Substitutions in a minibinder against HI_1250

The target is the uncharacterized protein HI_1250 from Haemophilus influenzae.

Target sequence: MFNLKREHFRDDYLYRFYQYGDTHSKIPSNLYKVLARKLDMISASENINDLRSPPANHLELLEPKENKIYSIRVNKQYCLIFKYENNEVNNLYLDPHSYNL

Starting binder sequence: SKELERVAKRVLRLVRAYQRSPRSQRPAPPFMEKRLAKAIEIVEALVGTSDLEEVASAALWLARAVAGYSEDEEQVREGDALERRLRRILRRLQ

Structure prediction before any mutation:
């Protein structure tokens, strides 16, 4: 599938950014290019291991691991969080949480 | 639509030029390069048909991929321009 659909997203504003380029107060303008690229990587993936490249994605399986919730990094501040199961993305959202370890 | 067909053909020319660029100018991950081939197949197979959203979405993905990975500034500018046009087309199809 080459495009994520509205049902794959938790939040309408992120879907509208993805599909139409619509701005929103929760998306800093300096994030637009990298966020679009990360969303396109997610849409292009055919299995979760695709998303280990590039290493800067810092793909993580979040605790508790049985929930199949993953994160990839967008920048120092923001991550994309999503469920990935049976090669399908669900509940995709943009999180301002920084994973500084 | 004739506009979508013209834009999609411009996207195909852009992607082909991108794929001929030296590897130092396109550092996309291998799975993204594989996905480019699949997106090109979709656009080529469906351009001119009634599957307008599918063509536009695949063409948009290709334009964004080139604009995001190319180190050739002309390719980046063309990708950004095609992205804007494809987003307008998608809005009208909604």
């Amino acid at each position: 599938m080459f495009n994520l659909k509205r049902e794959h997203f938790r939040d309408d504003y992120l879907y509208r950014f993805y599909q139409y380029g619509d701005t929103h107060s929760k998306i800093p303008s300096n994030l637009y290019k990298v966020l679009a690229r990360k969303l396109d990587m997610i849409s292009a993936s055919e299995n979760i291991n695709d998303l280990r490249s590039p290493p800067a994605n810092h793909l993580e399986l979040l605790e508790p691991k049985e929930n199949k919730i993953y994160s990839i990094r967008v920048n120092k501040q923001y991550c994309l969080i999503f469920k990935y199961e049976n090669n399908e993305v669900n509940n995709l959202y943009l999180d301002p949480h920084s994973y500084n370890l | 639509s004739k506009e979508l067909e013209r834009v999609a053909k411009r996207v195909l020319r852009l992607v082909r030029a991108y794929q001929r660029s030296p590897r130092s100018q396109r550092p996309a991950p291998p799975f993204m390069e594989k996905r480019l081939a699949k997106a090109i197949e979709i656009v080529e197979a469906l351009v001119g048909t009634s599957d307008l959203e599918e063509v536009a979405s695949a063409a948009l993905w290709l334009a964004r991929a080139v604009a995001g990975y190319s180190e050739d500034e002309e390719q980046v500018r063309e990708g950004d321009a095609l992205e804007r046009r494809l987003r307008r087309i998608l809005r009208r199809l909604q």

All structures and binding outcomes here are predictions from a modeled interface, not measurements.

Problem: Is there any binding benefit from Tyr69Trp/Leu90Trp?

Solution: None; the pair is a slight predicted liability. Binder position 69 still rests on target Arg37, and Trp90 meets target Gln19, which leucine only grazed. Elsewhere, binder Arg35 loses its salt bridge to target Glu46, so the larger rings may shift the fit. The parent sequence, meaning the best design so far, remains the starting one.

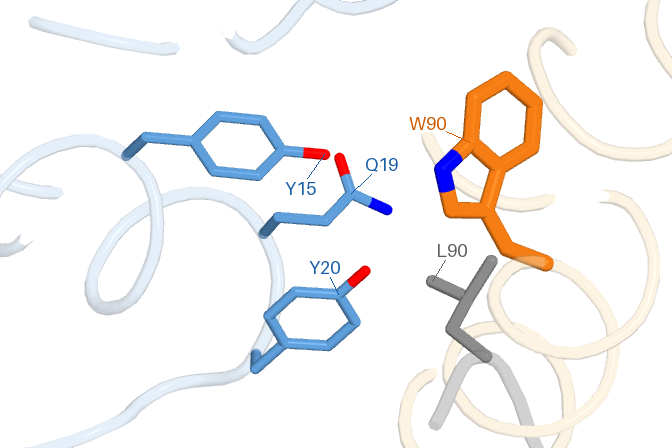
Leu90Trp near target Tyr15, Gln19 and Tyr20, with the old side chain gray, the new one orange and target residues blue. Dashes in these pictures mark polar contacts in a single prediction; the discussion ignores those that don't recur across predictions.

Problem: Does Ala58Gln/Trp61Phe reduce the binder's affinity?

Solution: No, it raises predicted affinity. Binder Trp61 touched target Phe2, Asp40, Ser43 and Ala44; Phe61 keeps only Asp40, and Gln58 merely brushes target Asn3. The smaller ring may fit more easily despite losing tryptophan's hydrogen bonds, but the contacts do not explain the gain. This mutant becomes the parent sequence.

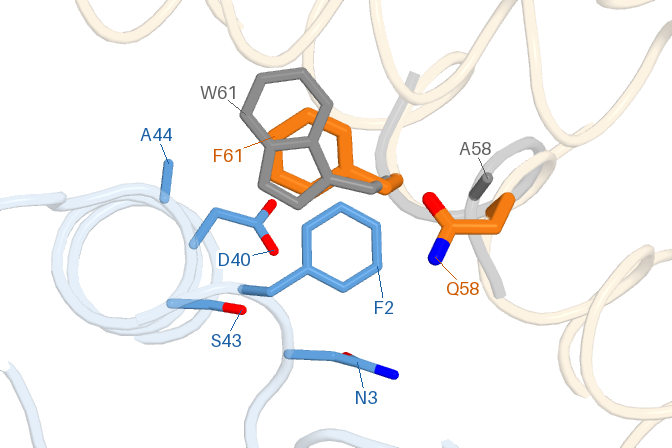
Ala58Gln/Trp61Phe with target Phe2, Asn3, Asp40, Ser43 and Ala44.

Problem: Glu73Pro/Gln94Ala would impair recognition of the target. True?

Solution: Not true; predicted recognition stays steady. Binder position 73 has no lasting target contact either way. Ala94 gives up a hydrogen bond to target Arg16 and most contact with target Tyr20, suggesting that the terminal glutamine contributes little. The parent sequence stays.

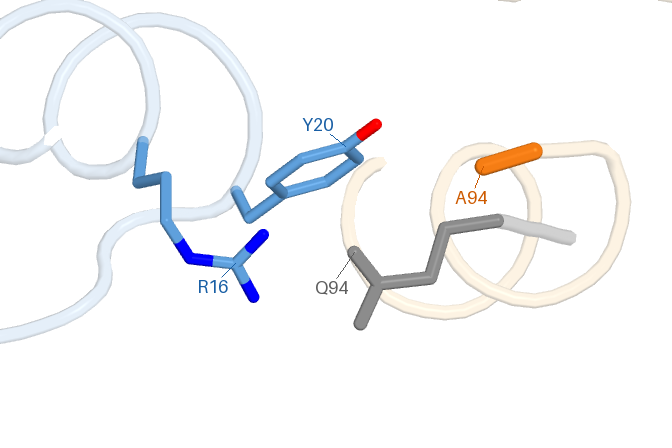
Gln94Ala with target Arg16 and Tyr20.

Problem: If the binder carried Arg35Tyr/Gly79Ala, would binding get stronger?

Solution: No, it is predicted to weaken greatly. Binder Tyr35 keeps arginine's contact with target Ala44 and adds Met1, Glu46 and the Phe2 backbone, while binder Met32 loses target Met41. Binder position 79 stays off the interface. The ring may displace its neighbors, or the added methyl may disturb the binder itself. Neither substitution is kept.

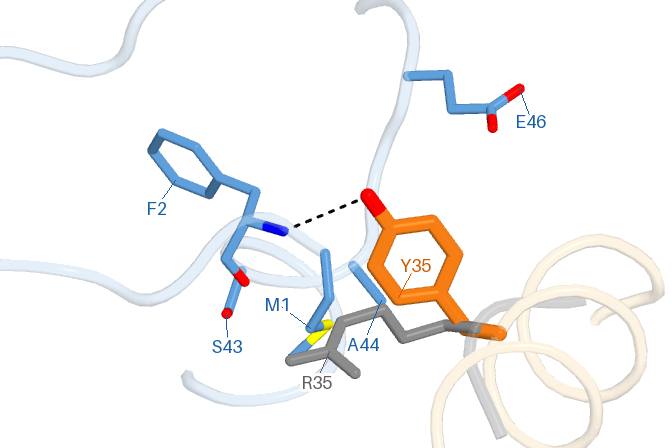
Arg35Tyr with target Met1, Phe2, Ser43, Ala44 and Glu46.

Problem: Could Phe31His/Tyr69Glu/Gln94Leu weaken the interaction?

Solution: Yes, the model weakens it severely. Binder Phe31 lies against target Met41, Ala44, Ser45 and Asp50; the more polar histidine trades the Met41 packing for a backbone hydrogen bond. Binder Glu69 and Leu94 still touch target Arg37 and Tyr20, respectively. Poorer nonpolar burial is a plausible cause, though no substitution is tested alone. The parent sequence stands.

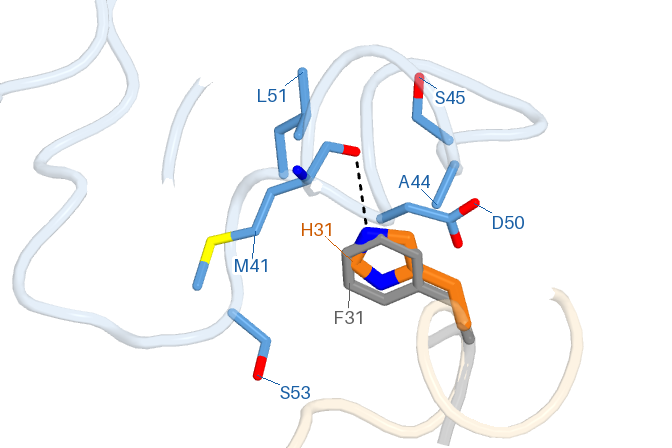
Phe31His with target Met41, Ala44, Ser45, Asp50, Leu51 and Ser53.

Problem: Would Leu90His/Gln94Trp be preferred over the parent sequence for engaging the target?

Solution: No, the parent sequence is predicted to bind far better and is retained. Binder His90 still meets target Tyr20, but Trp94 loses glutamine's contacts. Binder Arg87 also leaves target Tyr20 and Gly21, and binder Tyr69 leaves target Arg37. Since alanine is tolerated at 94, this wider disruption probably matters more than losing glutamine.

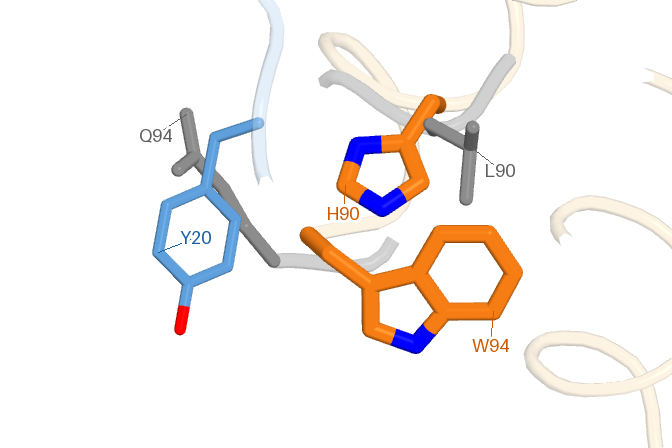
Leu90His/Gln94Trp beside target Tyr20, with the old binder laid onto the new pose.

Problem: Does Ser57His/Arg91Phe bring any binding benefit?

Solution: None; it is a predicted liability. Binder His57 gains hydrogen bonds to target Asn3 and Gln19, where serine only skimmed Gln19. Phe91 stays against target Tyr20 but cannot reproduce arginine's hydrogen bond to that backbone or its salt bridge with target Asp22. These losses seem to outweigh the gains, and the mutant is dropped.

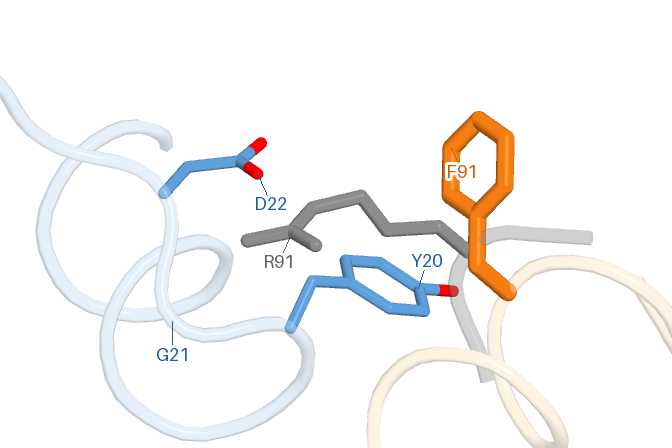
Arg91Phe with target Tyr20, Gly21 and Asp22.

Problem: Does Ser57Glu/Arg85Glu lower affinity for the target?

Solution: No, computed affinity rises slightly. Binder Glu57 hydrogen-bonds to target Asn3 and Gln19 and pairs its negative charge with target Lys5. Binder Arg64 gains hydrogen bonds to target Tyr18, while position 85 remains out of contact. The new polar links may help modestly. Both substitutions enter the parent sequence.

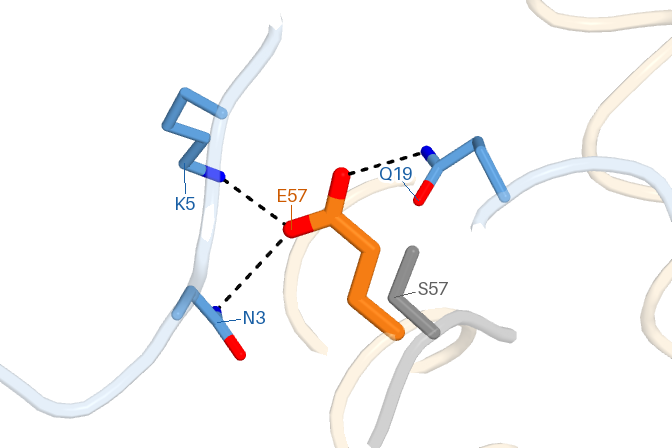
Ser57Glu with target Asn3, Lys5 and Gln19.

Problem: Met32Trp/Lys34Arg would impair recognition. True?

Solution: True, modeled recognition suffers. Binder Arg34 preserves the salt bridge to target Glu46, and Trp32 adds target Ala44 to methionine's contacts with Asp40 and Met41. However, binder Phe31 loses target Met41, suggesting that the bulky indole crowds its neighbor. The parent sequence is unchanged.

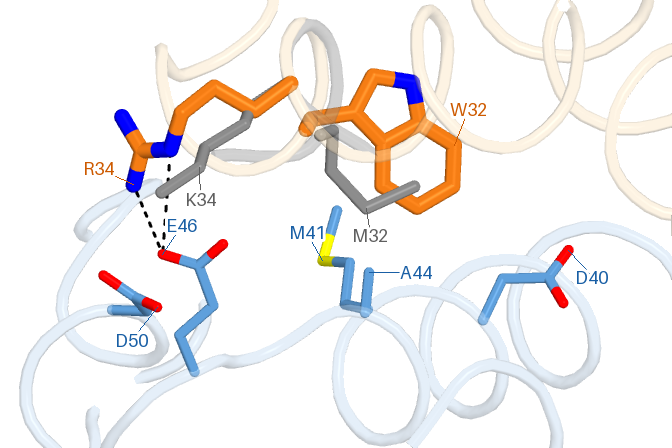
Met32Trp/Lys34Arg with target Asp40, Met41, Ala44, Glu46 and Asp50.

Problem: With Gly68Ser/Glu83Ala/Arg87His, would binding get stronger?

Solution: Yes, it is predicted to strengthen. Binder His87 keeps arginine's packing against target Tyr20 and Gly21 and adds hydrogen bonds to the Gln19 and Gly21 backbone. Ser68 settles against target Arg37, which glycine scarcely reached, and binder Ala67 gains a backbone hydrogen bond to target Lys33. Binder position 83 makes no steady contact. Histidine may suit this target loop better, but the credit cannot be divided. All three substitutions are carried forward.

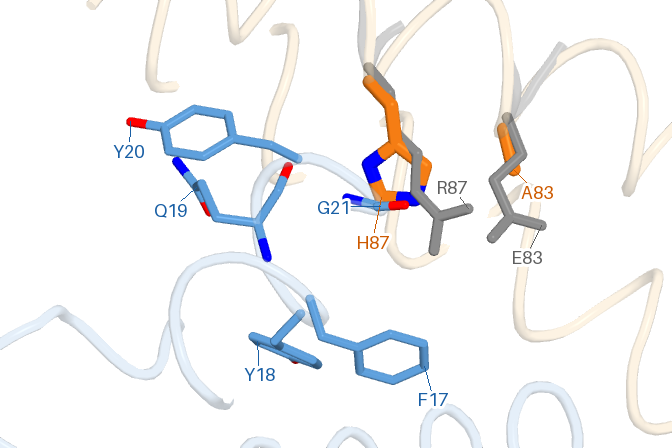
Glu83Ala/Arg87His with target Phe17, Tyr18, Gln19, Tyr20 and Gly21.

Problem: Could Phe31Tyr/Phe61Lys/Tyr69Asp weaken the interaction?

Solution: Yes, it is expected to weaken sharply. In the parent sequence, which is retained, these aromatic residues cover the target helix at Arg37, Asp40, Met41 and Ala44. Burying new charges and a hydroxyl there could be costly, but the mutant cannot be placed reliably, so its contacts are unknown.

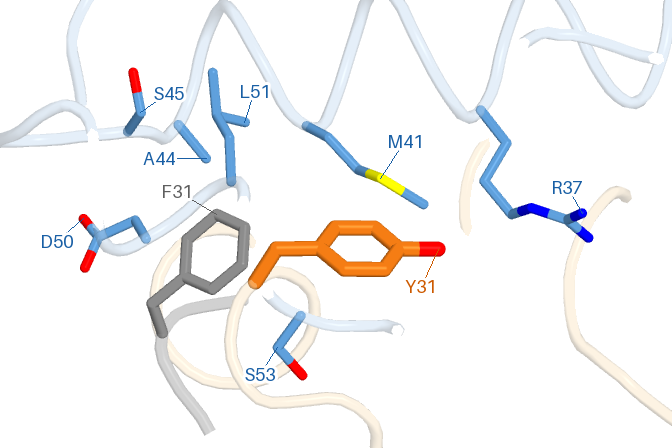
Phe31Tyr with target Arg37, Met41, Ala44, Ser45, Asp50, Leu51 and Ser53.

Problem: Would Ile42Val/Gln94Ala be preferred over the parent sequence?

Solution: No; neither is predicted to bind better. Binder position 42 has no stable target contact before or after. Ala94 still touches target Tyr20, and the lost hydrogen bond to target Arg16 again appears dispensable. The parent sequence stays.

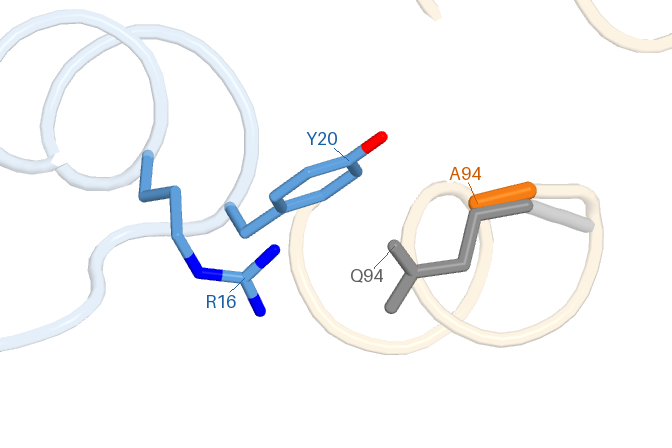
Gln94Ala beside target Arg16 and Tyr20.

Problem: Is there any binding benefit from Arg35Asp/Ala67Gly?

Solution: No benefit and no harm are predicted. Binder Asp35 keeps target Ala44, loses the hydrogen bond to target Phe2 and sits near the like-charged target Glu46, so positive charge seems unnecessary here. Gly67 retains the backbone hydrogen bond to target Lys33, which needs no binder side chain. Neither substitution is adopted.

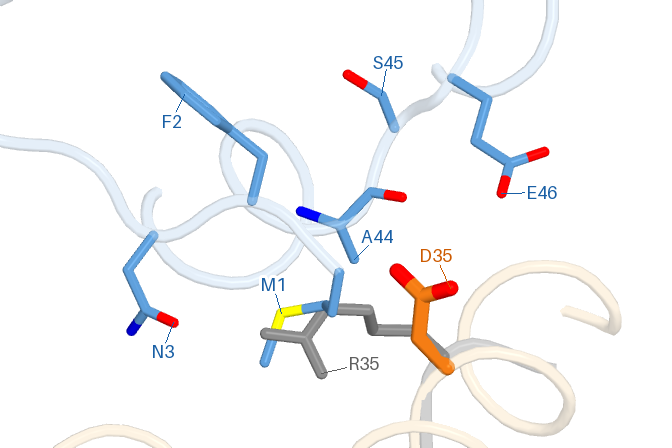
Arg35Asp with target Met1, Phe2, Asn3, Ala44, Ser45 and Glu46.

Problem: Does Ser1Met/Glu57Ala/Ala65Val reduce affinity?

Solution: No, predicted affinity is about the same. Binder Ala57 loses the salt bridge to target Lys5 and the hydrogen bond to target Gln19, while binder positions 1 and 65 remain off the interface. Those polar links may be worth little, or new contacts with target Met1 may compensate. The parent sequence is kept.

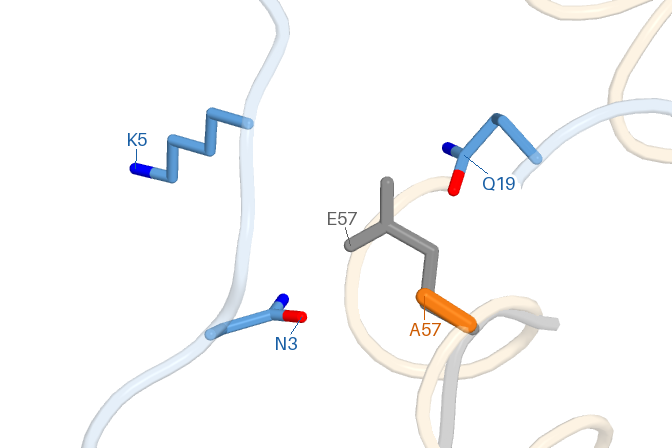
Glu57Ala with target Asn3, Lys5 and Gln19.

The best design carries Ser57Glu/Ala58Gln/Trp61Phe/Gly68Ser/Glu83Ala/Arg85Glu/Arg87His. It is predicted to bind far better than the start, with a confidently modeled interface.

Final sequence: SKELERVAKRVLRLVRAYQRSPRSQRPAPPFMEKRLAKAIEIVEALVGTSDLEEVAEQALFLARAVASYSEDEEQVREGDALARELHRILRRLQ

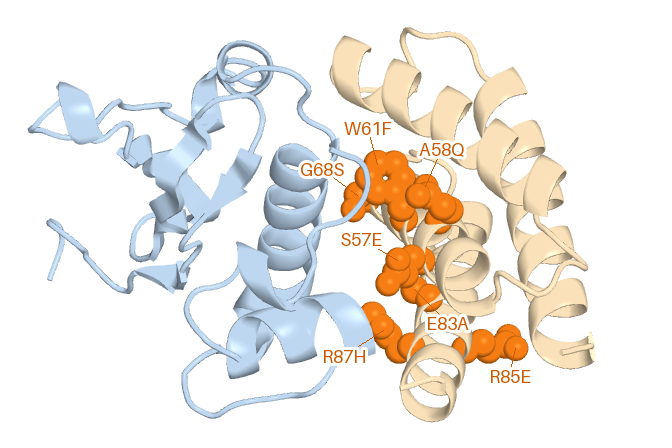
The final complex, with the target pale blue, the binder pale orange and side chains that differ from the start as orange spheres.

The predictions favor nonpolar and aromatic side chains, binder Phe31, Met32, Phe61 and Tyr69, along the target helix from Arg37 to Ala44, with a small Ser68 alongside. Binder Lys34, Arg64 and Asp80 supply opposite charges for target Glu46, Asp40 and Lys33, respectively. At target Gln19 to Asp22, the models favor binder Leu90 for packing and His87 and Arg91 for hydrogen bonds to the backbone, with Arg91 also pairing with target Asp22. Binder Glu57 offers a small advantage at most.

Because substitutions come in groups, the cautions are inferences: avoid large rings at binder positions 32, 35, 90 and 94, polar or charged replacements for the aromatics at 31, 61 and 69, and loss of arginine at 91.